# Mutating a minibinder against a GNAT family protein

A tryptophan on a loop of the target, a GNAT family protein from Betaproteobacteria, offers a broad aromatic surface that two helices of a 67-residue minibinder share. Acidic residues precede it in the sequence, and a helix bearing valine and leucine follows.

Target sequence: MNIRRLLVSDAPAVQALRLAGLLEAPTAFGSSHEEEKDWPTSVVATLLQHGVDLAFFGAFRAQSLIGAVAFDRERVTHRSHKGLIWGMYVLPDYRSMGVARALLAHLLAFAADVPGVRQLNATVNSGNAIALRLFESFGFRAFGVEPDAMFIAGQFHSETHLCLHLSSTSTR

Starting binder: MERVMVAIMKIAKNLGLVGKNYRTIAAIIKKIKNEPLSLEEVLELVEEKLSDEPEVEDFLEELKKEL

Backbone model:
């Protein structure tokens, strides 16, 4: 398994992974399959254009993309110390193999080198105990629950908000 | 309309709205793809959907450059 930053050329694979996840685990995403299914690949490619403030990381097995996660830094001056973790997804056949852990570790190493970022936030479906334990194992702490954050297939789903404050040894 | 959808995602990326407002950005792109909106109507849609965000004025300014 290889973890690397995703590039513009990865756009079709990234789009395919997201569409698969939107069908398989809709509570893990903020959008719906219906909203994204007909996006031109150029829209996805735009997200992957090079930059330091928005970065996507992918897990690969034999050149196949099997999981991904994203980092997005807030740009507003008073909030630019904040990074967001979003878009975490691993294909079902590759779960419980350390893929999500490797992706998150890679993202944290990247974020530690982004000057001025002092904290990372993430949002997880409150019913996803595995994901909650994963984030907590890296030192993330829950600070709130958003009730009825999503309504999917006739059911309301809460979301747990987590934060990690980066080490005081960080240079900023 | 693909050009307009790309412009919206590009501006959202540049202003740091992708992670925190992904739901809203996706809803805007869906409406633009599914409806024959004028460029003025696209601006109104963006203003409405992002009205609570401090980035909205900068978003509209950049989007007008793409029109």
């Amino acid at each position: 398994m290889n973890i690397r930053r995703l590039l513009v050329s990865d756009a079709p694979a990234v789009q395919a992974l997201r569409l698969a996840g939107l069908l398989e685990a809709p509570t893990a995403f903020g959008s719906s399959h219906e909203e994204e299914k007909d996006w031109p690949t150029s829209v996805v490619a735009t997200l992957l254009q090079h930059g330091v403030d928005l970065a996507f990381f992918g897990a690969f097995r034999a050149q196949s993309l099997i999981g991904a996660v994203a980092f997005d830094r807030e740009r507003v001056t008073h909030r630019s110390h904040k990074g967001l973790i979003w878009g975490m997804y691993v294909l079902p056949d590759y779960r419980s193999m350390g893929v999500a852990r490797a992706l998150l570790a890679h993202l944290l190493a990247f974020a530690a080198d982004v000057p001025g970022v002092r904290q990372l936030n993430a949002t997880v479906n409150s019913g996803n105990a595995i994901a909650l334990r994963l984030f907590e194992s890296f030192g993330f702490r829950a600070f709130g629950v958003e009730p009825d954050a999503m309504f999917i297939a006739g059911q309301f789903h809460s979301e747990t908000h987590l934060c990690l404050h980066l080490s005081s040894t960080s240079t900023r | 309309m693909e050009r307009v959808m790309v412009a919206i995602m590009k501006i959202a990326k540049n202003l740091g709205l992708v992670g925190k407002n992904y739901r809203t950005i996706a809803a805007i792109i869906k409406k633009i793809k599914n409806e024959p909106l004028s460029l003025e109507e696209v601006l109104e849609l963006v203003e409405e959907k992002l009205s609570d965000e401090p980035e909205v004025e900068d978003f509209l300014e950049e989007l007008k450059k793409e029109l």

That tryptophan is W39. Binder helix 1 lies along the target from W39 to L54, the following loop meets target D72, E74 and W86, and helix 2 returns to W39 and its acidic neighbors. All structures and binding effects described here are computed predictions, not laboratory measurements.

Each step mutates the incumbent, the best design so far. Mutations are carried forward only when the variant displaces it.

## Step 1: A27E+K33R

A27E+K33R roughly retains the incumbent's predicted affinity. Binder K33 rests against target D38, whereas arginine hydrogen-bonds to that residue's backbone. Binder E27 brings a negative charge near target E35. The effects may cancel, or both may be small. The starting design stays.

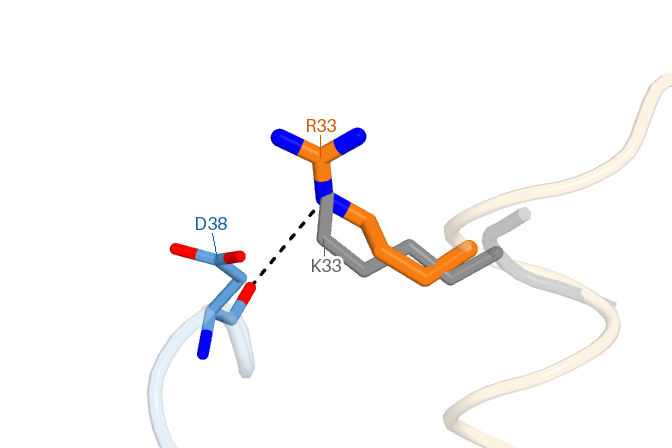
K33R beside target D38, with the old side chain gray, the new one orange and the target blue. Here and below, any dashes link polar atoms that lie close in one sampled model; the text counts only contacts that most of the models share.

## Step 2: E2K+K20R

If E2K+K20R is introduced, binding is predicted to weaken sharply. Binder R20 preserves the salt bridge to target E74, but K2, though still against target P40, loses the hydrogen bond to S42. Binder V18 also parts from target L54 and D72. These losses plausibly outweigh a new salt bridge between binder E55 and target R79.

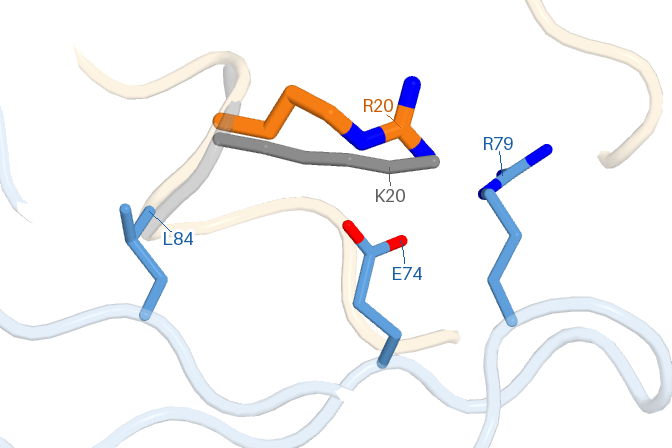
K20R with target E74, R79 and L84.

## Step 3: K13V+Y22E

With K13V+Y22E, the binder's modelled hold is essentially unchanged. Binder V13 trades a hydrogen bond to the backbone of target Q49 for contact with L47. Binder E22 gives up tyrosine's contacts with target S31, E36 and W39, but keeps W86, forms a salt bridge with R18 and bonds to the G30 backbone. The aromatic ring appears replaceable.

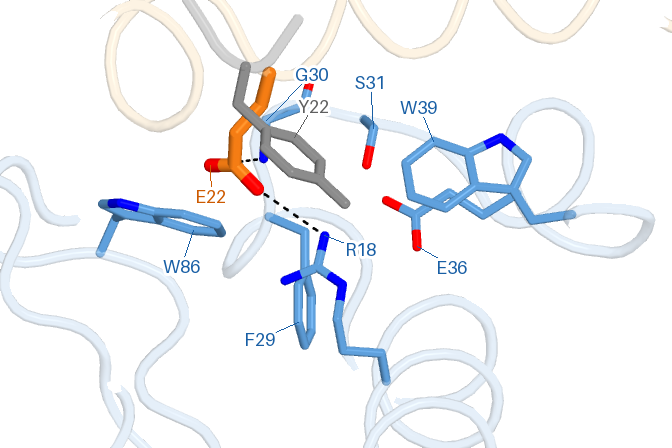
Y22E among target R18, G30, S31, E36, W39 and W86.

## Step 4: E2W+V18N

E2W+V18N renders the binder far less potent in predicted binding. The variant cannot be placed reliably on the target, so its contacts are unknown. Tryptophan removes the carboxylate that bonded to target S42, and asparagine puts a polar amide where valine met target L47, L54 and W86. Either could be costly.

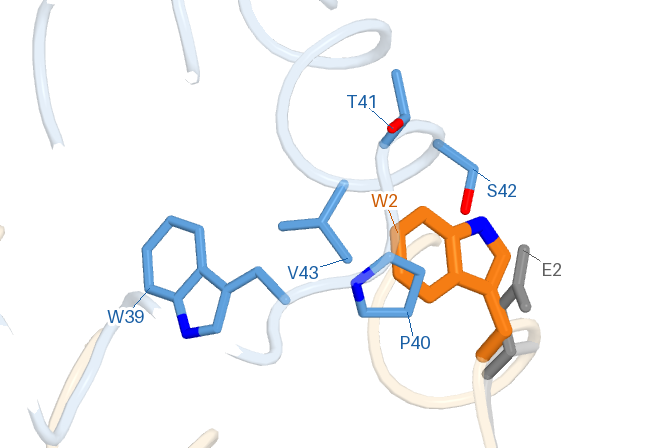
E2W near target W39, P40 and S42, with the variant laid onto the incumbent's pose.

## Step 5: V6N+M9L

If V6N+M9L is engineered in, the target is expected to find the binder a much looser partner. Binder M9 spans target W39, V43, T46 and L47; the shorter, branched leucine reaches only V43 and L47. Binder N6 gains hydrogen bonds to target S42 and the V43 backbone, which may not repay the cost of taking an amide out of water. Binder Y22 also loses its bond to target R18.

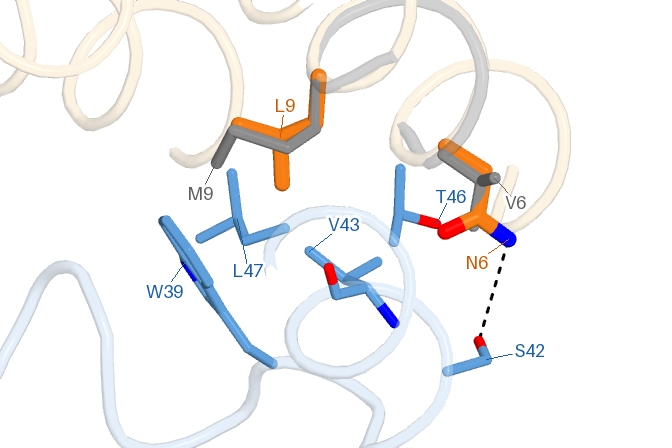
V6N+M9L against target W39, S42, V43, T46 and L47.

## Step 6: V6L+A27K

All told, the V6L+A27K variant is predicted to bind more weakly. Binder L6 touches target S42 and V43 just as valine does, and K27 makes fuller contact with target E35 than alanine. These contacts do not explain the decline.

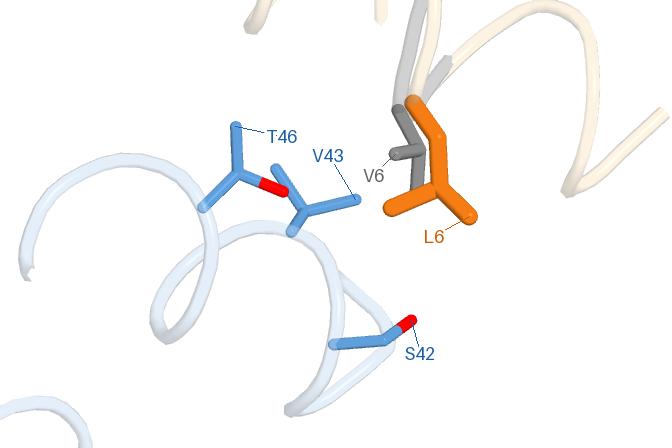
V6L beside target S42, V43 and T46.

## Step 7: A26E+A27R

A26E+A27R leaves predicted affinity greatly diminished. Binder A26 sits against target W39. Glutamate keeps that contact and hydrogen-bonds to target S31, but presses its charge against E35 and E36, while binder Y22 loses touch with S31. Since binder R27 only grazes target E35, repulsion at position 26 is the likelier cause.

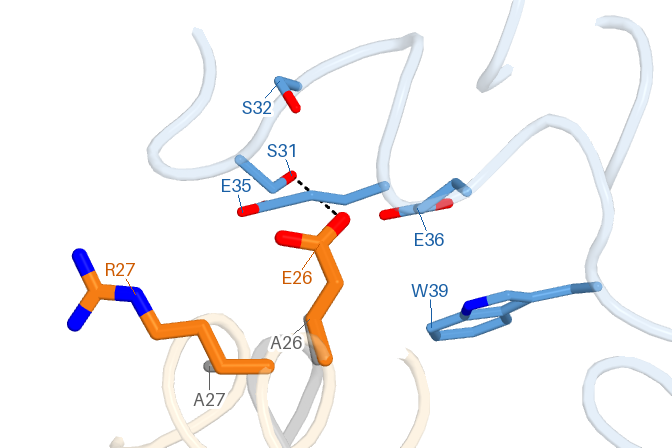
A26E+A27R with target S31, E35, E36 and W39.

## Step 8: V18A+Y22M

Introducing V18A+Y22M is predicted to improve binding, and this variant becomes the incumbent. Binder A18 only brushes target L47, D72 and W86, giving up valine's packing and its backbone hydrogen bond to D72. Binder M22 keeps target W86 but lacks tyrosine's hydrogen bonds to R18 and E36. Elsewhere, binder K10 meets target T46, and binder E55 withdraws from target V76.

A list made mostly of losses does not explain a gain. A smaller side chain and a more flexible one may let the binder settle more comfortably, but neither mutation can be credited alone.

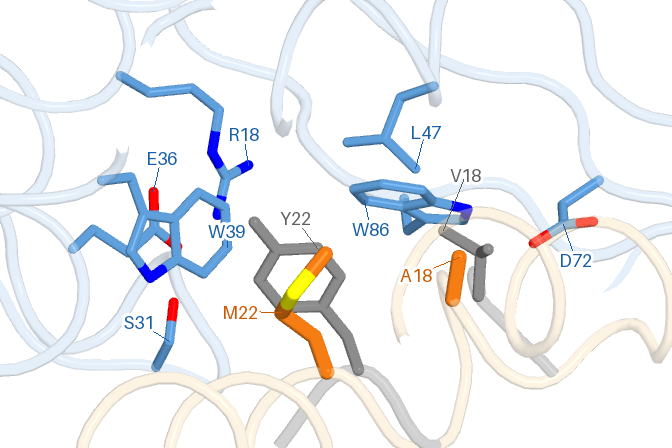
V18A+Y22M among target R18, E36, W39, L47, D72 and W86.

## Step 9: G19A+I29M

With G19A+I29M, the computed hold on the target loosens. Binder A19 keeps the backbone hydrogen bond to target D72 and adds packing against D72 and W86. Binder M29 meets target W39 as isoleucine does, and M22 now joins it. The cost may lie in backbone strain, since glycine permits loop conformations that alanine disfavors.

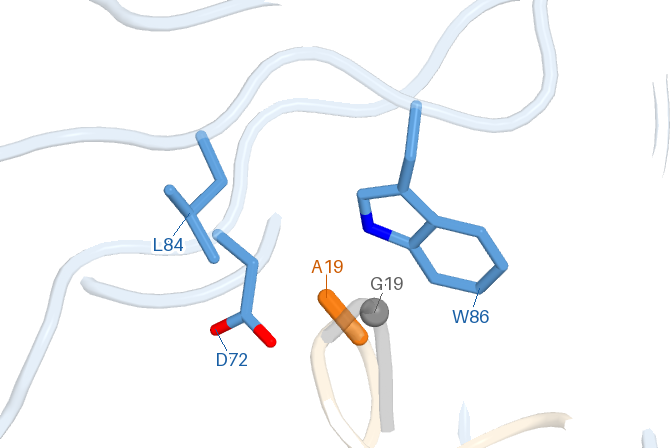
G19A beside target D72, L84 and W86.

## Step 10: M9F+L15F

M9F+L15F makes the binder much less potent at binding in the prediction. Binder F9 reaches target W39, V43 and L47 but misses T46, while position 15 remains marginal to target R75. Binder V6, K30 and K33 lose target V43, E35 and D38, respectively, although M22 gains target W39 and E55 regains target V76. A rigid ring at position 9 may shift how both helices sit.

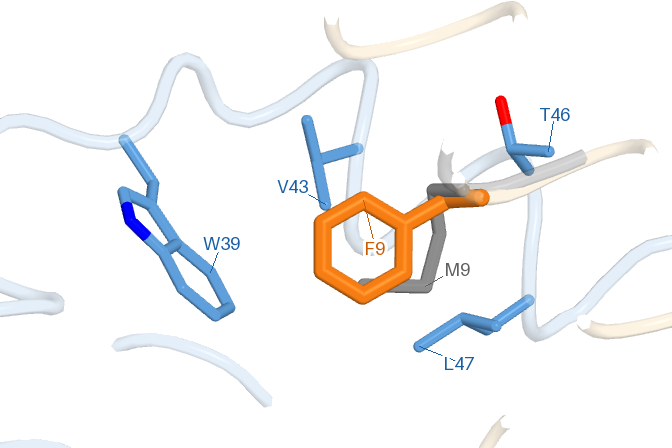
M9F against target W39, V43, T46 and L47.

## Step 11: R23G+K30H

With R23G+K30H engineered in, the target is predicted to find a tighter partner, and both mutations join the incumbent. Binder K30 lies against target E35, whereas histidine covers both E34 and E35. Binder position 23 only skims target G30, S31 and E35, whether arginine or glycine. The broader histidine contact may help, as may shedding a long, little-used side chain.

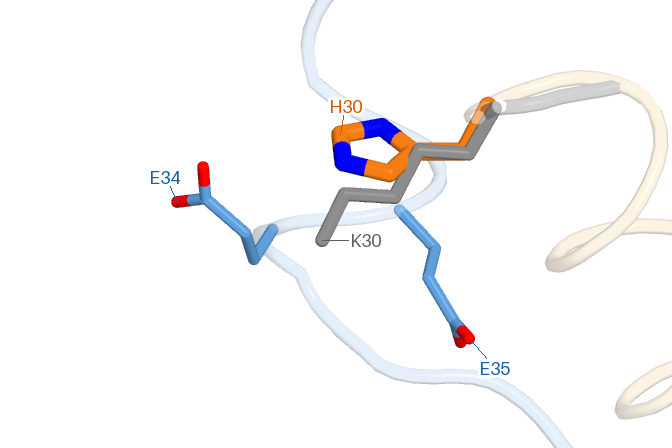
K30H beside target E34 and E35.

## Step 12: E2D+M9L

Overall, the E2D+M9L variant is computed to bind far more weakly. Binder D2 retains its charge and contact with target P40 but, one methylene shorter, loses the bond to S42. Binder L9 again misses target W39, although it keeps T46 this time. Two conservative mutations thus each remove a contact, suggesting that reach matters here.

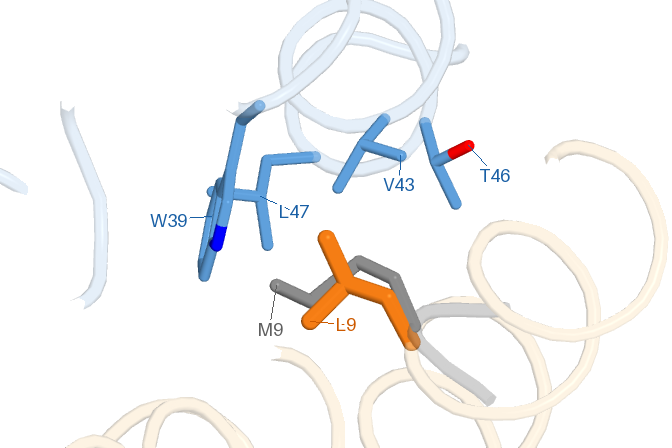
M9L with target W39, V43, T46 and L47.

## Step 13: G16W+E55M

Predicted affinity for G16W+E55M falls far below the incumbent's. Binder G16 and E55 make only glancing contact with target R75 and V76, respectively, and the variant has no dependable bound arrangement. Replacing a loop glycine with tryptophan could crowd the interface or distort the loop, but that is conjecture.

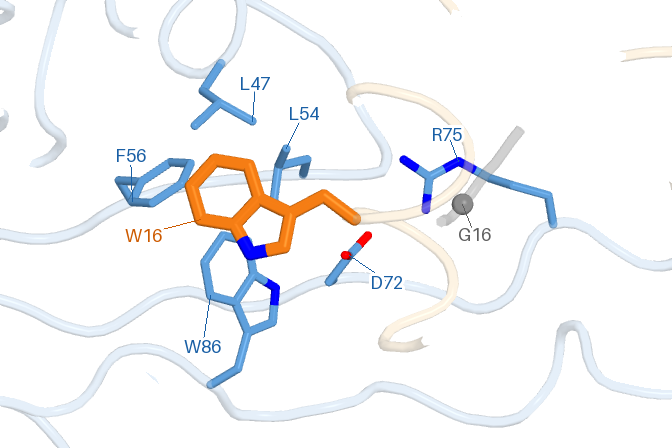
G16W near target L54, D72, R75 and W86, with the variant laid onto the incumbent's pose.

## Step 14: K13V+N21K

If K13V+N21K is introduced, binding is expected to stay about the same. In this incumbent, binder K13 hydrogen-bonds to the backbones of target T46 and Q49. Valine loses both bonds but preserves packing with L47 and L54 and the main-chain bond to R75. Binder M22 gains target L47, perhaps compensating. Binder position 21 makes no lasting contact in either form.

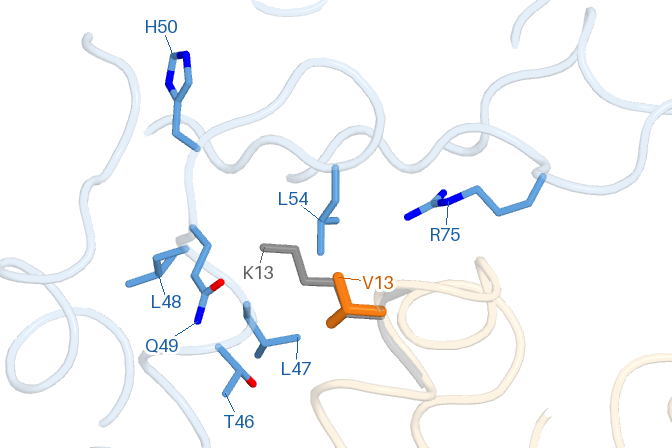
K13V among target T46, L47, Q49, L54 and R75.

## Step 15: K13V+E62K

With K13V+E62K, the predicted hold hardly changes. Binder V13 again lies against target L47 and L54, and binder M22 again reaches L47. Position 62, on binder helix 4, has no stable contact with the target, which probably explains why its charge can be reversed.

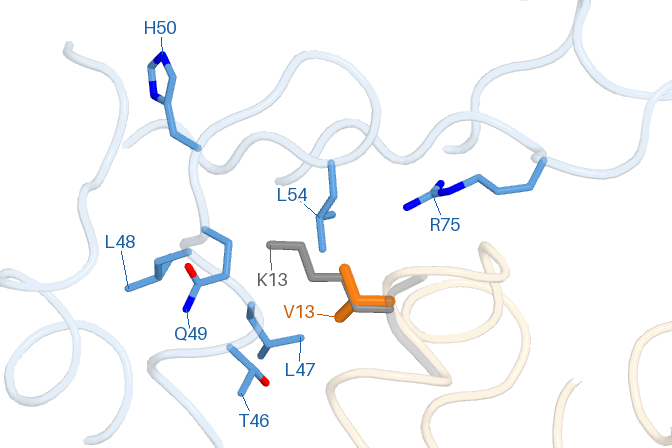
K13V beside target L47, Q49, L54 and R75.

## Step 16: R3M+E55Q

R3M+E55Q renders the binder neither clearly more nor less potent in modelled binding. Binder position 3 does not engage the target before or after. Binder Q55 settles against target V76, which glutamate only grazes, but this added contact seems worth little.

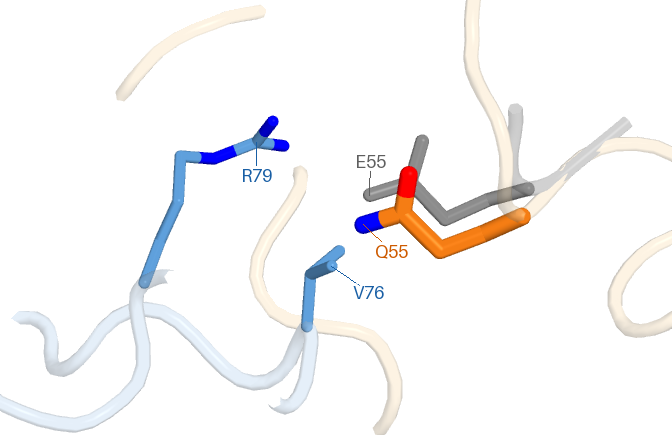
E55Q with target V76 and R79.

## Step 17: H30R+E55W

Once H30R+E55W is built in, the binder is a looser predicted partner. Binder R30 keeps contact with target E34 and E35 and adds a salt bridge to E34, while binder W55 scarcely reaches target V76. No lost contact accounts for the result. An exposed salt bridge often yields little, and the large ring may be left without a surface to cover.

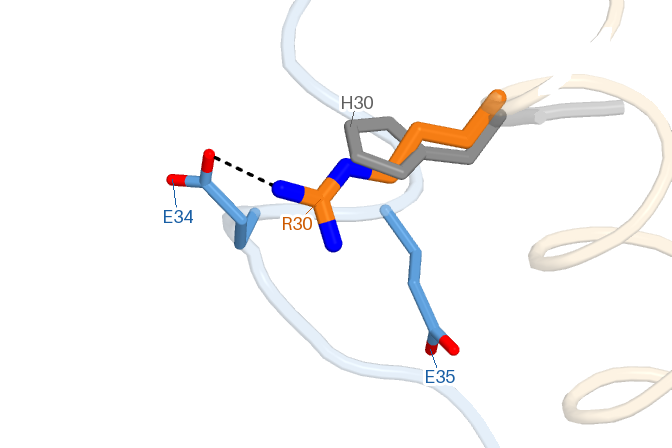
H30R beside target E34 and E35.

## Step 18: K13V+N14Q

All told, the K13V+N14Q variant is predicted to bind much as the incumbent does. Binder V13 again loses lysine's side-chain hydrogen bonds while keeping target L47 and L54, and Q14, like asparagine, only brushes target R75. Binder M22 gains target L47 as binder K10 leaves target T46. The incumbent stays.

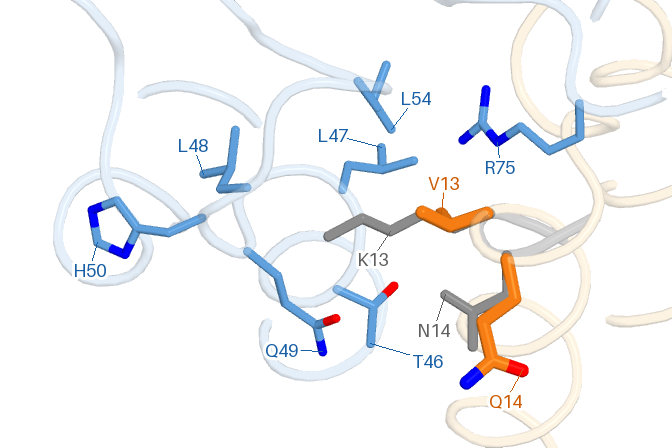
K13V+N14Q with target T46, L47, Q49, L54 and R75.

## The resulting design: V18A+Y22M+R23G+K30H

The best design is the variant from step 11. It is predicted to bind better than the starting binder, and its interface is modelled with confidence.

Final binder: MERVMVAIMKIAKNLGLAGKNMGTIAAIIHKIKNEPLSLEEVLELVEEKLSDEPEVEDFLEELKKEL

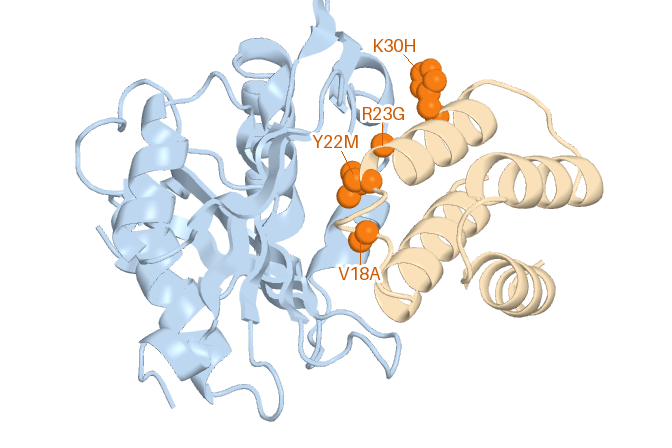
The final complex, with the target pale blue, the binder pale orange and the side chains that differ from the start as orange spheres.

## What this target wants from a binder

Because the mutations come in pairs, preferences at single positions are inferences. On binder helix 1, the predictions favor a glutamate at 2 that reaches target S42, a compact valine at 6 against target V43, and a flexible methionine at 9 spanning target W39, V43, T46 and L47. Every variant altering one of these fares worse. Binder position 13 accepts lysine or valine, both of which cover target L47 and L54.

In the binder loop and just beyond, the predictions favor alanine at 18 together with methionine at 22, the latter against target W86. They also favor keeping glycine at 16 and 19, with the backbone of 19 bonded to target D72, and lysine at 20 paired with target E74.

On binder helix 2, the favored arrangement sets A26 and I29 against target W39 and combines glycine at 23 with histidine at 30, which lies across target E34 and E35. The predictions argue against an acid at binder position 26, bulky or polar replacements for the loop's small residues, and leucine or phenylalanine at 9. Extra contacts alone are a poor guide, since several variants add them and still lose predicted affinity.